# Minibinder substitutions against acyl-coenzyme A thioesterase 13

The target was acyl-coenzyme A thioesterase 13 from Acytosteliaceae, or possibly one domain of it: MSKPQNIKEKEEALFKLLDQWKGLTGFDSVMFKYLKMESIDHEKNSIIMSMTVPQELCNVLSTLHGGAMATLVDIVSSIAIISTDPSNMPPSVSVDLSISYAATAPLGETITIESLVYKIGKNLAFSDTTIYNSKKKKITQKHKDKIFANT

The starting minibinder had this sequence: GEEEMRKMIREMIPVTKSEIAKAKIAKPLAKEELAGSGGEDAEFYREIIVELQELIEEKEAMLEFLRELLS

Modelled complex:
């Protein structure tokens, strides 16, 4: 049960879980509405997702809200970790070890969120997630080691 | 104003407590990973354990500070 037989089965299981997550309420449900999967690299355990910054995620200055950036990192890193074994990796708690900020993005800009899972243990997984603007410059200067713990 | 500040502080306390609780769950799991590891993996988990302990201490100090501001 811990591993799909091939990449097709992994992707099907992942997208099934993502469909279940679209039923979430609050800030998370808004994120899933606008997030698009761009690529899944099963050899490097990385994903790239994108979003065109919608009005709903902006502050009064029409730039992406700081809380929305934090939530995007959390969601995309979770998706990346789950994508490594979606049939066997239940939801758990996450811990942010470090955070750096650089900038934000204006309403209507397309941002790219890249997440790399660089270590998987028995009960922990670790990812490094970065958000880039449309010119591929970091807007979260993210050196964020997420720890996902099975409890 | 002062009342807005106090409301924000009251909202930060449960978030800070949640962050502490999560790190306290992760730390013993990292110790289990260390026990099963050697070489570079063991060094990685030793560093994670230190970082989790530092995070707990930082957040516990923040929690105490926030409570003092409301007293």
């Amino acid at each position: 049960m811990s591993k799909p037989q091939n990449i097709k089965e992994k992707e099907e299981a992942l997208f099934k879980l993502l469909d279940q997550w679209k039923g979430l309420t609050g800030f998370d449900s808004v994120m899933f509405k606008y997030l698009k999967m761009e690529s899944i690299d099963h050899e490097k355990n990385s994903i790239i997702m994108s979003m065109t910054v919608p009005q709903e995620l902006c502050n009064v200055l029409s730039t992406l809200h700081g809380g929305a950036m934090a939530t995007l990192v959390d969601i995309v890193s979770s998706i990346a970790i789950i994508s490594t074994d979606p049939s066997n990796m239940p939801p758990s708690v996450s811990v942010d070890l470090s955070i750096s900020y650089a900038a934000t993005a204006p309403l209507g800009e397309t941002i790219t969120i890249e997440s790399l899972v660089y270590k998987i243990g028995k009960n922990l997984a670790f990812s490094d997630t970065t958000i880039y603007n449309s010119k591929k410059k970091k807007i979260t200067q993210k050196h964020k080691d997420k720890i996902f713990a099975n409890t | 104003g002062e009342e807005e500040m106090r409301k924000m502080i009251r909202e930060m306390i449960p978030v800070t407590k949640s962050e502490i609780a999560k790190a306290k769950i992760a730390k013993p799991l990292a110790k289990e990973e260390l026990a099963g590891s050697g070489g570079e993996d063991a060094e990685f988990y030793r560093e994670i354990i230190v970082e989790l302990q530092e995070l707990i201490e930082e957040k516990e100090a923040m929690l105490e500070f926030l409570r003092e501001l409301l007293s």

All structures and binding effects described here were predicted by computer, and none was measured.

## Contacts along the target's Tyr118–Phe126 stretch

The first candidate combined Leu29→Tyr and Glu33→Met in the binder's helix 1, and it was expected to be a weaker binder than the start. Tyr29 kept leucine's contacts with target Asn123, Leu124 and Ala149 and added a hydrogen bond to the backbone of Asn150. Glu33 had hydrogen-bonded to the target backbone at Lys122, Asn123 and Leu124, whereas Met33 merely rested against Gly121. Losing those bonds may have outweighed the new one.

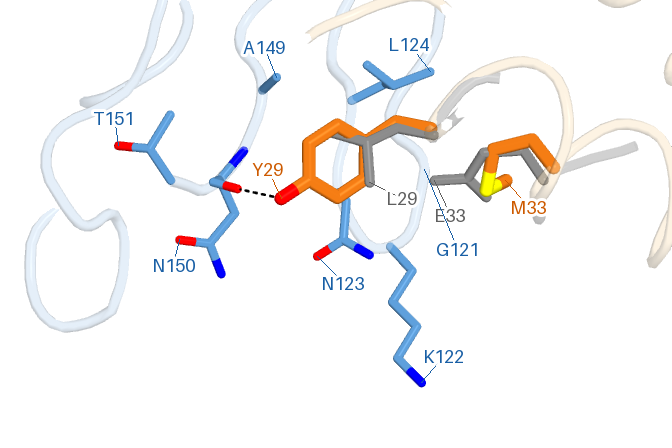
Leu29→Tyr and Glu33→Met near target Gly121–Leu124 and Ala149–Thr151, with old side chains in gray, new ones in orange and target residues in blue. Only one of the repeated predictions is pictured each time, with dashes for its possible hydrogen bonds; the text follows the consensus of the predictions, so the two can differ.

Next came Lys22→Met, Phe44→Val and Leu55→Asn, a large predicted loss. Lys22 in helix 1 had lain against target Val93. In helix 2, Phe44 had covered target Tyr118, Lys119 and Phe126, while Leu55 had grazed Val95 and Asp96. The candidate could not be placed reliably on the target. Removal of the aromatic ring was a plausible cause, but three simultaneous changes left that open.

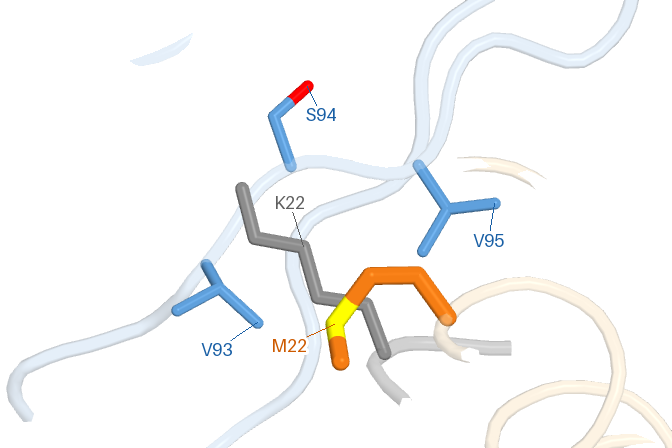
Lys22→Met beside target Val93, Ser94 and Val95.

Phe44→Ile, made alone, was expected to give a much weaker binder. Again no dependable binding arrangement emerged. Isoleucine is hydrophobic, but it is shorter than phenylalanine and branches close to the backbone. The target's Tyr118, Lys119 and Phe126 therefore seemed to need the reach and flat face of a ring.

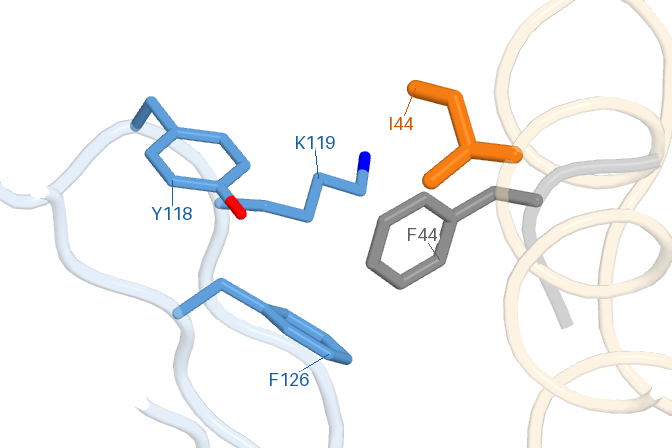
Phe44→Ile beside target Tyr118, Lys119 and Phe126.

Pairing Glu33→Met with Leu55→Phe produced a predicted loss. Phe55 settled against target Val95 and Leu97, a fuller hydrophobic contact than leucine had made. Met33 touched target Gly121 and Leu124 but could not replace glutamate's hydrogen bonds, which may have cost more than the ring supplied.

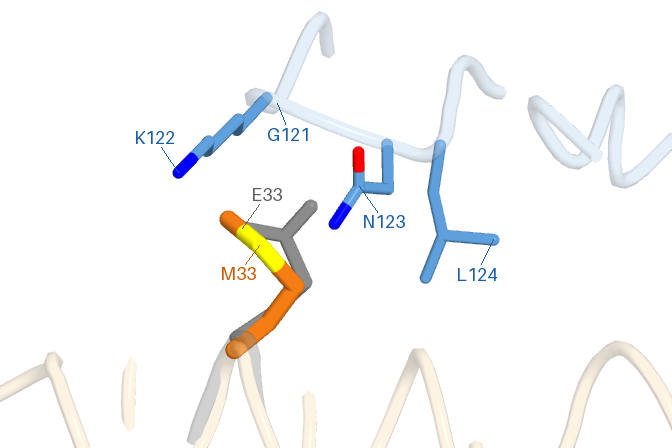
Glu33→Met beside target Gly121, Lys122, Asn123 and Leu124.

With Glu33→Met and Glu51→Arg, the candidate was expected to be a weaker binder. Glu51 in helix 2 had sat near target Asp145, placing two negative charges together. Arginine removed that pairing but only brushed target Ser98 and Asp145, forming no salt bridge, while Met33 kept only the Gly121 contact. Methionine had now appeared in three predicted losses, though never alone. The start remained the best design so far.

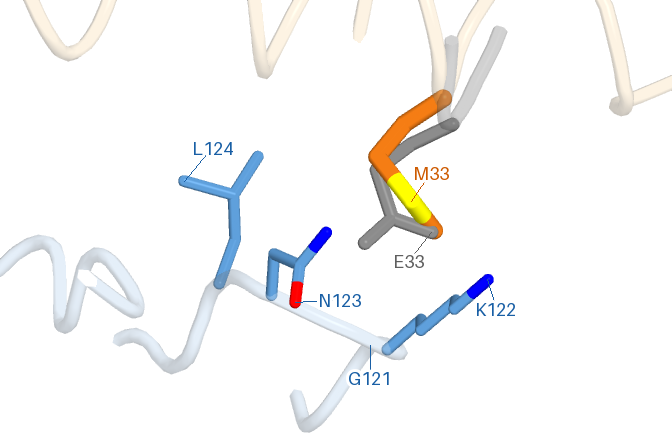
Glu33→Met at the target's Gly121–Leu124 segment.

## Side chains facing target Val95 and Leu124

Ala23→Leu, Ala30→Leu and Leu52→Arg together amounted to a predicted loss. The two helix 1 alanines had only skimmed target Val95 and Leu124, respectively. Leu23 now met target Asp96 and made a backbone-to-backbone hydrogen bond with Val95, and Leu30 reached Leu124 and Phe126. In helix 2, Arg52 traded leucine's contacts with target Leu97 and Ile147 for a salt bridge to Asp96.

The binder also shifted, bringing its Lys22 onto target Val95 and taking its Ile48 off Phe126. The new contacts apparently did not make up for the disturbed hydrophobic packing.

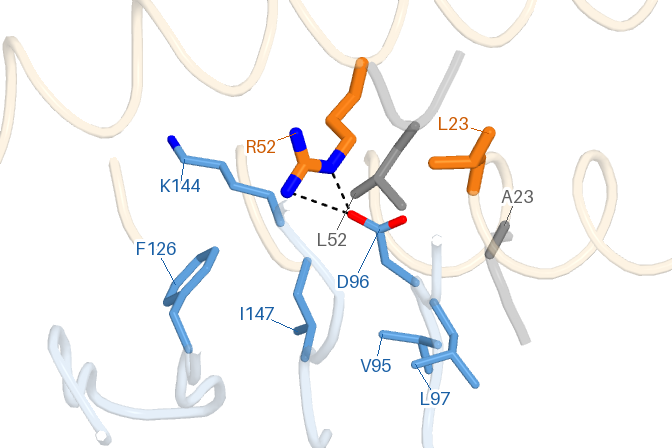
Leu52→Arg and Ala23→Leu near target Val95, Asp96, Leu97, Phe126 and Ile147.

The single substitution Ala30→Gln brought a large predicted loss. Alanine had made only light contact with target Leu124, yet with glutamine the binder had no convincing placement. A long polar side chain probably fitted poorly into this small hydrophobic space. A residue with little contact can still be hard to replace.

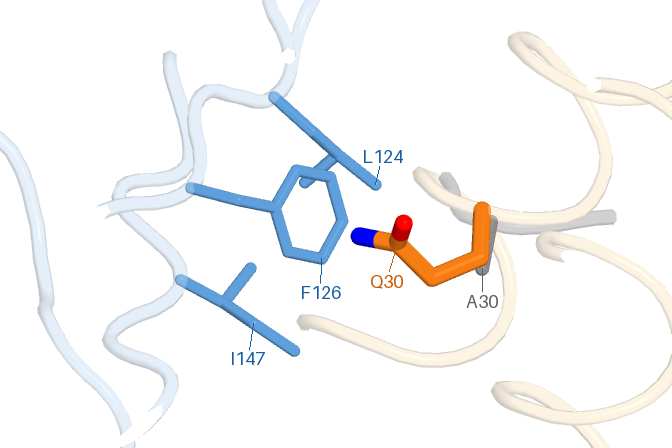
Ala30→Gln, laid onto the earlier design's pose, near target Leu124, Phe126 and Ile147.

For Leu29→Lys, predicted binding was essentially unchanged. Lysine retained the contacts with target Asn123 and Leu124 and exchanged Ala149 for Asn150, while binder Glu32 gained a hydrogen bond to Asn123. Lysine's hydrocarbon stem could presumably do much of leucine's work. The substitution was not kept.

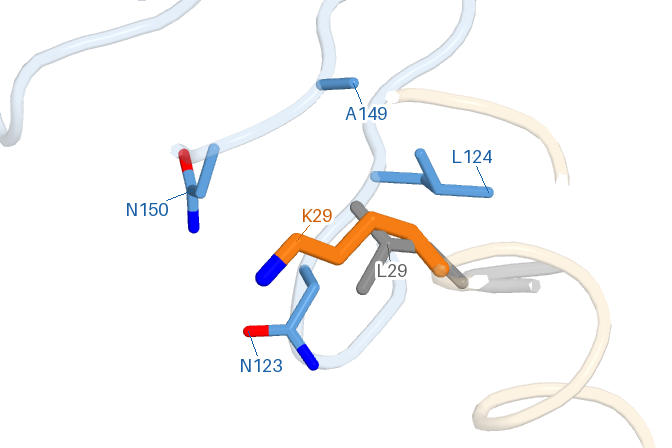
Leu29→Lys beside target Asn123, Leu124, Ala149 and Asn150.

A candidate carrying Ile25→Val, Ala26→Ile and Glu33→Arg was expected to be a far weaker binder. Ile25 had lightly touched target Val93 and Thr151, and Ala26 had sat just within reach of Val95, Leu124 and Ile147. No trustworthy complex was obtained. Isoleucine may have crowded position 26, or arginine may have been unwelcome beside target Lys122 and the backbone that glutamate had bonded to.

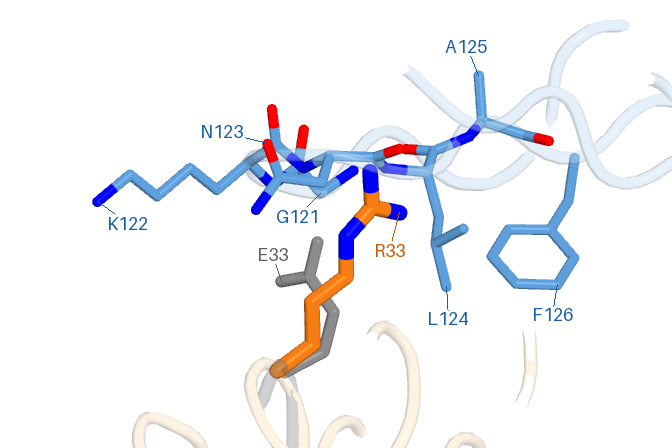
Glu33→Arg, laid onto the earlier design's pose, along target Gly121–Phe126.

## Helix 2 and the target's strands

Tyr45→Glu with Glu51→His resulted in a large predicted loss. Tyr45 had leaned on target Lys119 and Phe126, and Glu51 had been close to Asp145. The candidate could not be positioned with confidence. Replacing an aromatic ring with a carboxylate beside Phe126 looked the likelier cause, although histidine's part was not tested separately.

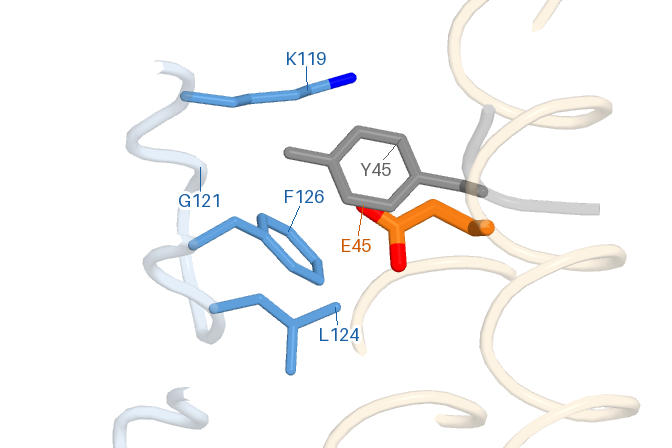
Tyr45→Glu near target Lys119, Gly121, Leu124 and Phe126.

The combination of Pro14→Ala, Glu51→Arg and Leu55→Phe gave a predicted gain and became the best design so far. This time Arg51 formed a salt bridge with target Asp145 and lay against Leu97, turning a repulsive pairing into an attractive one. Phe55 covered target Val95 and Leu97, and binder Ala23 moved into closer contact with Val95.

Position 14 had no lasting target contact before or after, though alanine generally suits a helix better than proline does. Arg51 and Phe55 had each appeared in a predicted loss alongside Met33. Here they may have reinforced each other around target Leu97, but none of the three substitutions could be credited individually.

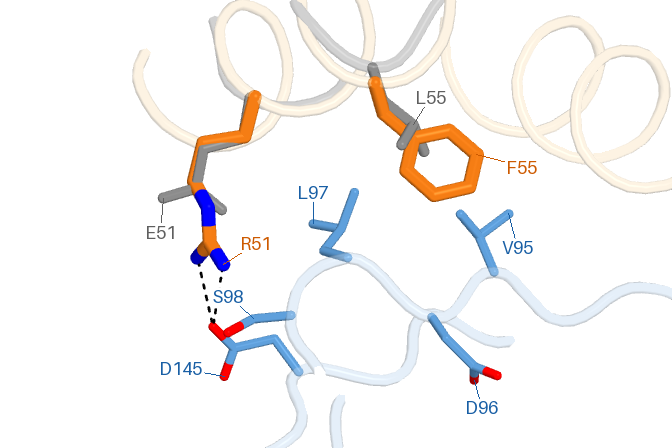
Glu51→Arg and Leu55→Phe beside target Val95–Ser98 and Asp145.

On that background, Ala23→Val, Leu29→Phe and Phe44→Leu were expected to make a much weaker binder. The original residues had touched target Val95, the Asn123/Leu124/Ala149 patch and the Tyr118/Lys119/Phe126 patch, respectively. No reliable binding mode remained. The result fitted a need for the ring at position 44, without clearing the other two substitutions.

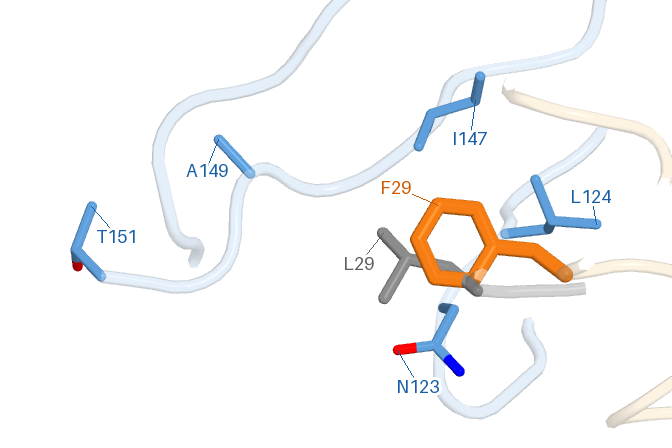
Leu29→Phe near target Asn123, Leu124, Ile147, Ala149 and Thr151.

Leu52→Ala by itself caused a large predicted loss. Leucine had nestled against target Leu97 and Ile147, whereas alanine scarcely reached Leu97. Binder Ala23 also lost its contact with target Val95. Shortening the side chain probably left a hydrophobic gap and loosened the surrounding fit.

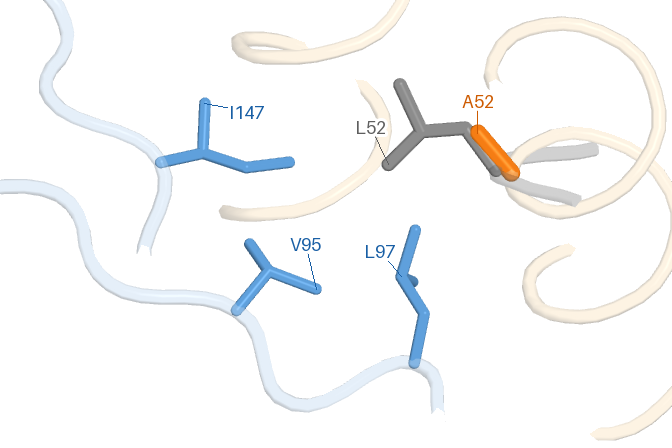
Leu52→Ala near target Val95, Leu97 and Ile147.

After Asp41→Trp, the design was expected to be a weaker binder. Aspartate had formed a salt bridge with target Lys119. Tryptophan still lay against that lysine but offered no opposite charge, and the contact between binder Ala23 and target Val95 disappeared. Charge pairing seemed to matter more here than added bulk.

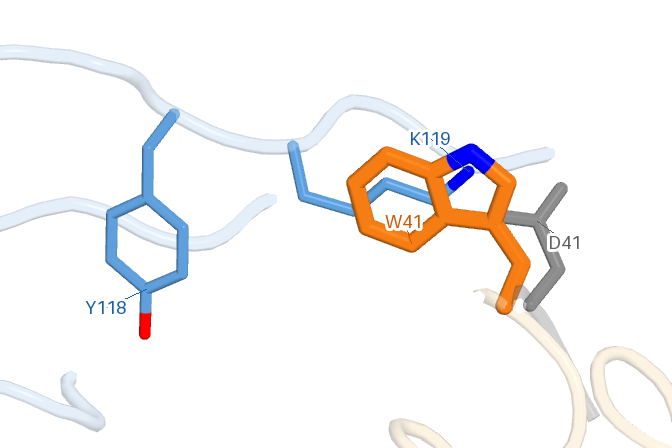
Asp41→Trp beside target Tyr118 and Lys119.

## Helix 1 and the target's Gly121–Asn123 loop

Ala23→Thr and Leu29→Trp came out as a predicted loss. Threonine made only glancing contact with target Val95, where alanine had fitted closely. Tryptophan touched the same target residues as leucine, Asn123, Leu124 and Ala149, so its size brought no new partners. A branched, polar residue may have suited Val95 poorly, but the two effects were not separated.

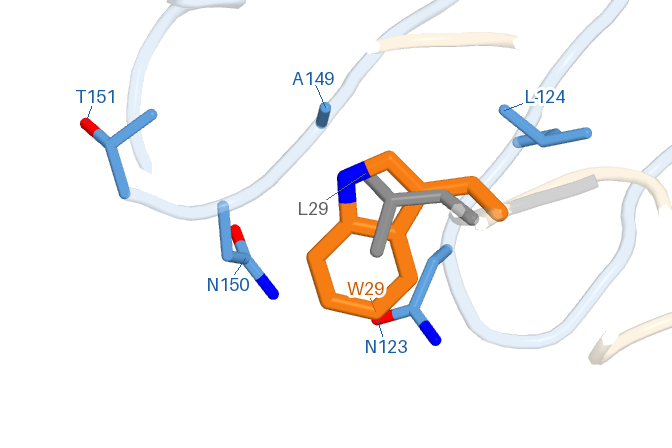
Leu29→Trp near target Asn123, Leu124, Ala149, Asn150 and Thr151.

Introducing Ala30→Lys, Glu33→Tyr and Phe44→Leu led to a large predicted loss. The candidate had no credible placement, and each change offered a possible reason. Lysine put a long charged chain beside target Leu124, tyrosine removed the carboxylate that had bonded to the target backbone, and leucine took the ring away from target Tyr118 and Phe126.

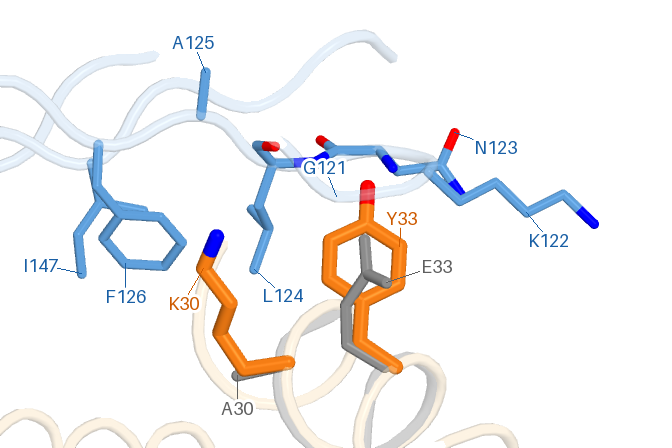
Glu33→Tyr and Ala30→Lys, laid onto the earlier design's pose, near target Gly121–Phe126 and Ile147.

Glu33→Met was then made alone, and the candidate was expected to be a stronger binder. It became the best design so far. As before, methionine gave up the hydrogen bonds to the backbone of target Lys122, Asn123 and Leu124 and rested on Gly121, so the contacts did not explain the gain.

One possibility was that, with Ala14, Arg51 and Phe55 present, those bonds no longer repaid the cost of stripping water from a carboxylate. Methionine had never been tested alone on the starting design, so the earlier predicted losses could not be pinned on it.

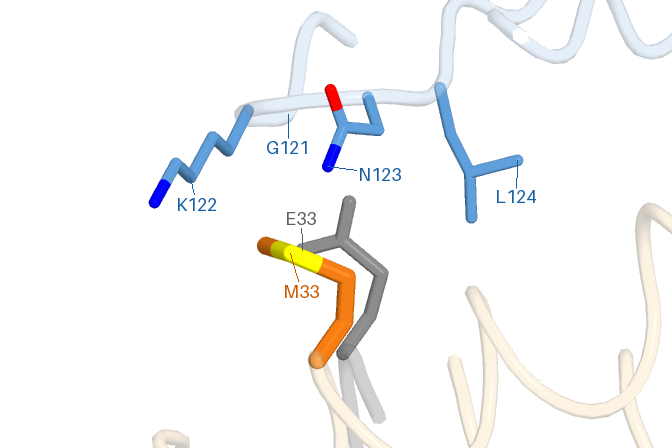
Glu33→Met next to target Gly121, Lys122, Asn123 and Leu124.

Adding Leu29→Tyr and Glu54→Gln yielded a predicted gain, and both were carried into the new best design so far. Tyr29 preserved the contacts with target Asn123, Leu124 and Ala149, extended to Asn150 and hydrogen-bonded to its backbone. Position 54 in helix 2 had no persistent target contact with either residue. Tyrosine's mix of ring and hydroxyl was the more obvious explanation, though removing glutamate's charge could also have helped. The same Tyr29/Met33 pair had been a predicted loss on the starting design, so its value depended on the rest of the binder.

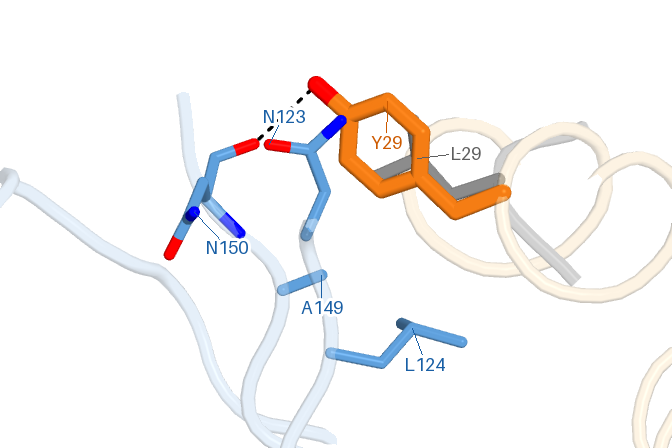
Leu29→Tyr beside target Asn123, Leu124, Ala149 and Asn150.

With Met33→Asp, the candidate was expected to be a much weaker binder. Methionine had by then been resting on target Gly121 and Lys122. Aspartate touched Lys122 and Asn123 and hydrogen-bonded to the backbone of Asn123 and Leu124, as well as to the Asn123 side chain. Binder Glu32 also gained a bond to target Asn123, and binder Ile25 met Val93.

However, binder Tyr29 lost its contact with target Ala149, and Arg51 no longer lay against Asp145. The short carboxylate may have satisfied the loop at the expense of the fit elsewhere, while being costly to bury.

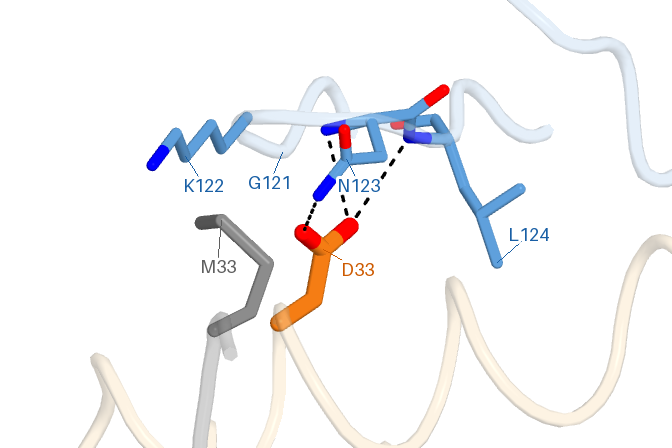
Met33→Asp beside target Gly121, Lys122, Asn123 and Leu124.

## The interface as a whole

The best design overall carried Pro14→Ala, Leu29→Tyr, Glu33→Met, Glu51→Arg, Glu54→Gln and Leu55→Phe. It was expected to be a far stronger binder than the start, and its interface was predicted with confidence.

Its sequence was: GEEEMRKMIREMIAVTKSEIAKAKIAKPYAKEMLAGSGGEDAEFYREIIVRLQQFIEEKEAMLEFLRELLS

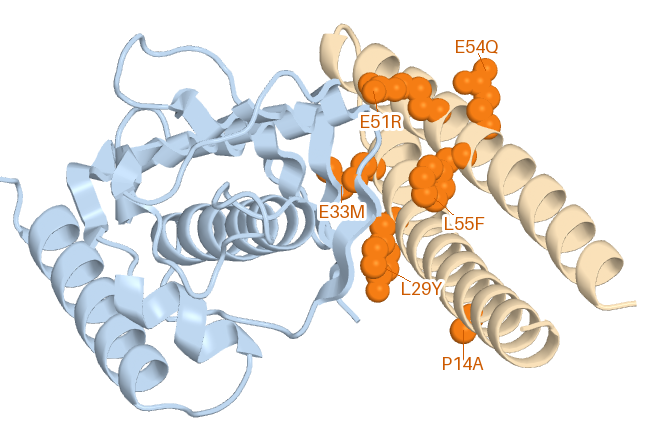
The whole final complex, with the target in pale blue, the binder in pale orange and side chains that differ from the start as orange spheres.

The predictions favored a hydrophobic face on the binder's helix 2. Phe44, Tyr45 and Ile48 gathered around target Phe126, Leu52 met Ile147, and Phe55 covered Val95 and Leu97. The single substitutions argued most clearly for an aromatic ring at position 44 and a substantial hydrophobic side chain at 52. Opposite charges flanked this patch, with binder Asp41 paired to target Lys119 and binder Arg51 to target Asp145.

On helix 1, the favored design kept Lys22 against target Val93, small alanines at 23, 26 and 30, and Tyr29 reaching the backbone of target Asn150. Methionine was preferred at position 33 beside the target's Gly121 and Lys122, but that preference was seen only with Ala14, Arg51 and Phe55 in place.

The predictions weighed against aliphatic replacements for binder Phe44, shrinking Leu52, giving up the charge of Asp41, long polar side chains at 30 and aspartate at 33. Extra hydrogen bonds or salt bridges were not favored when they came with lost packing elsewhere.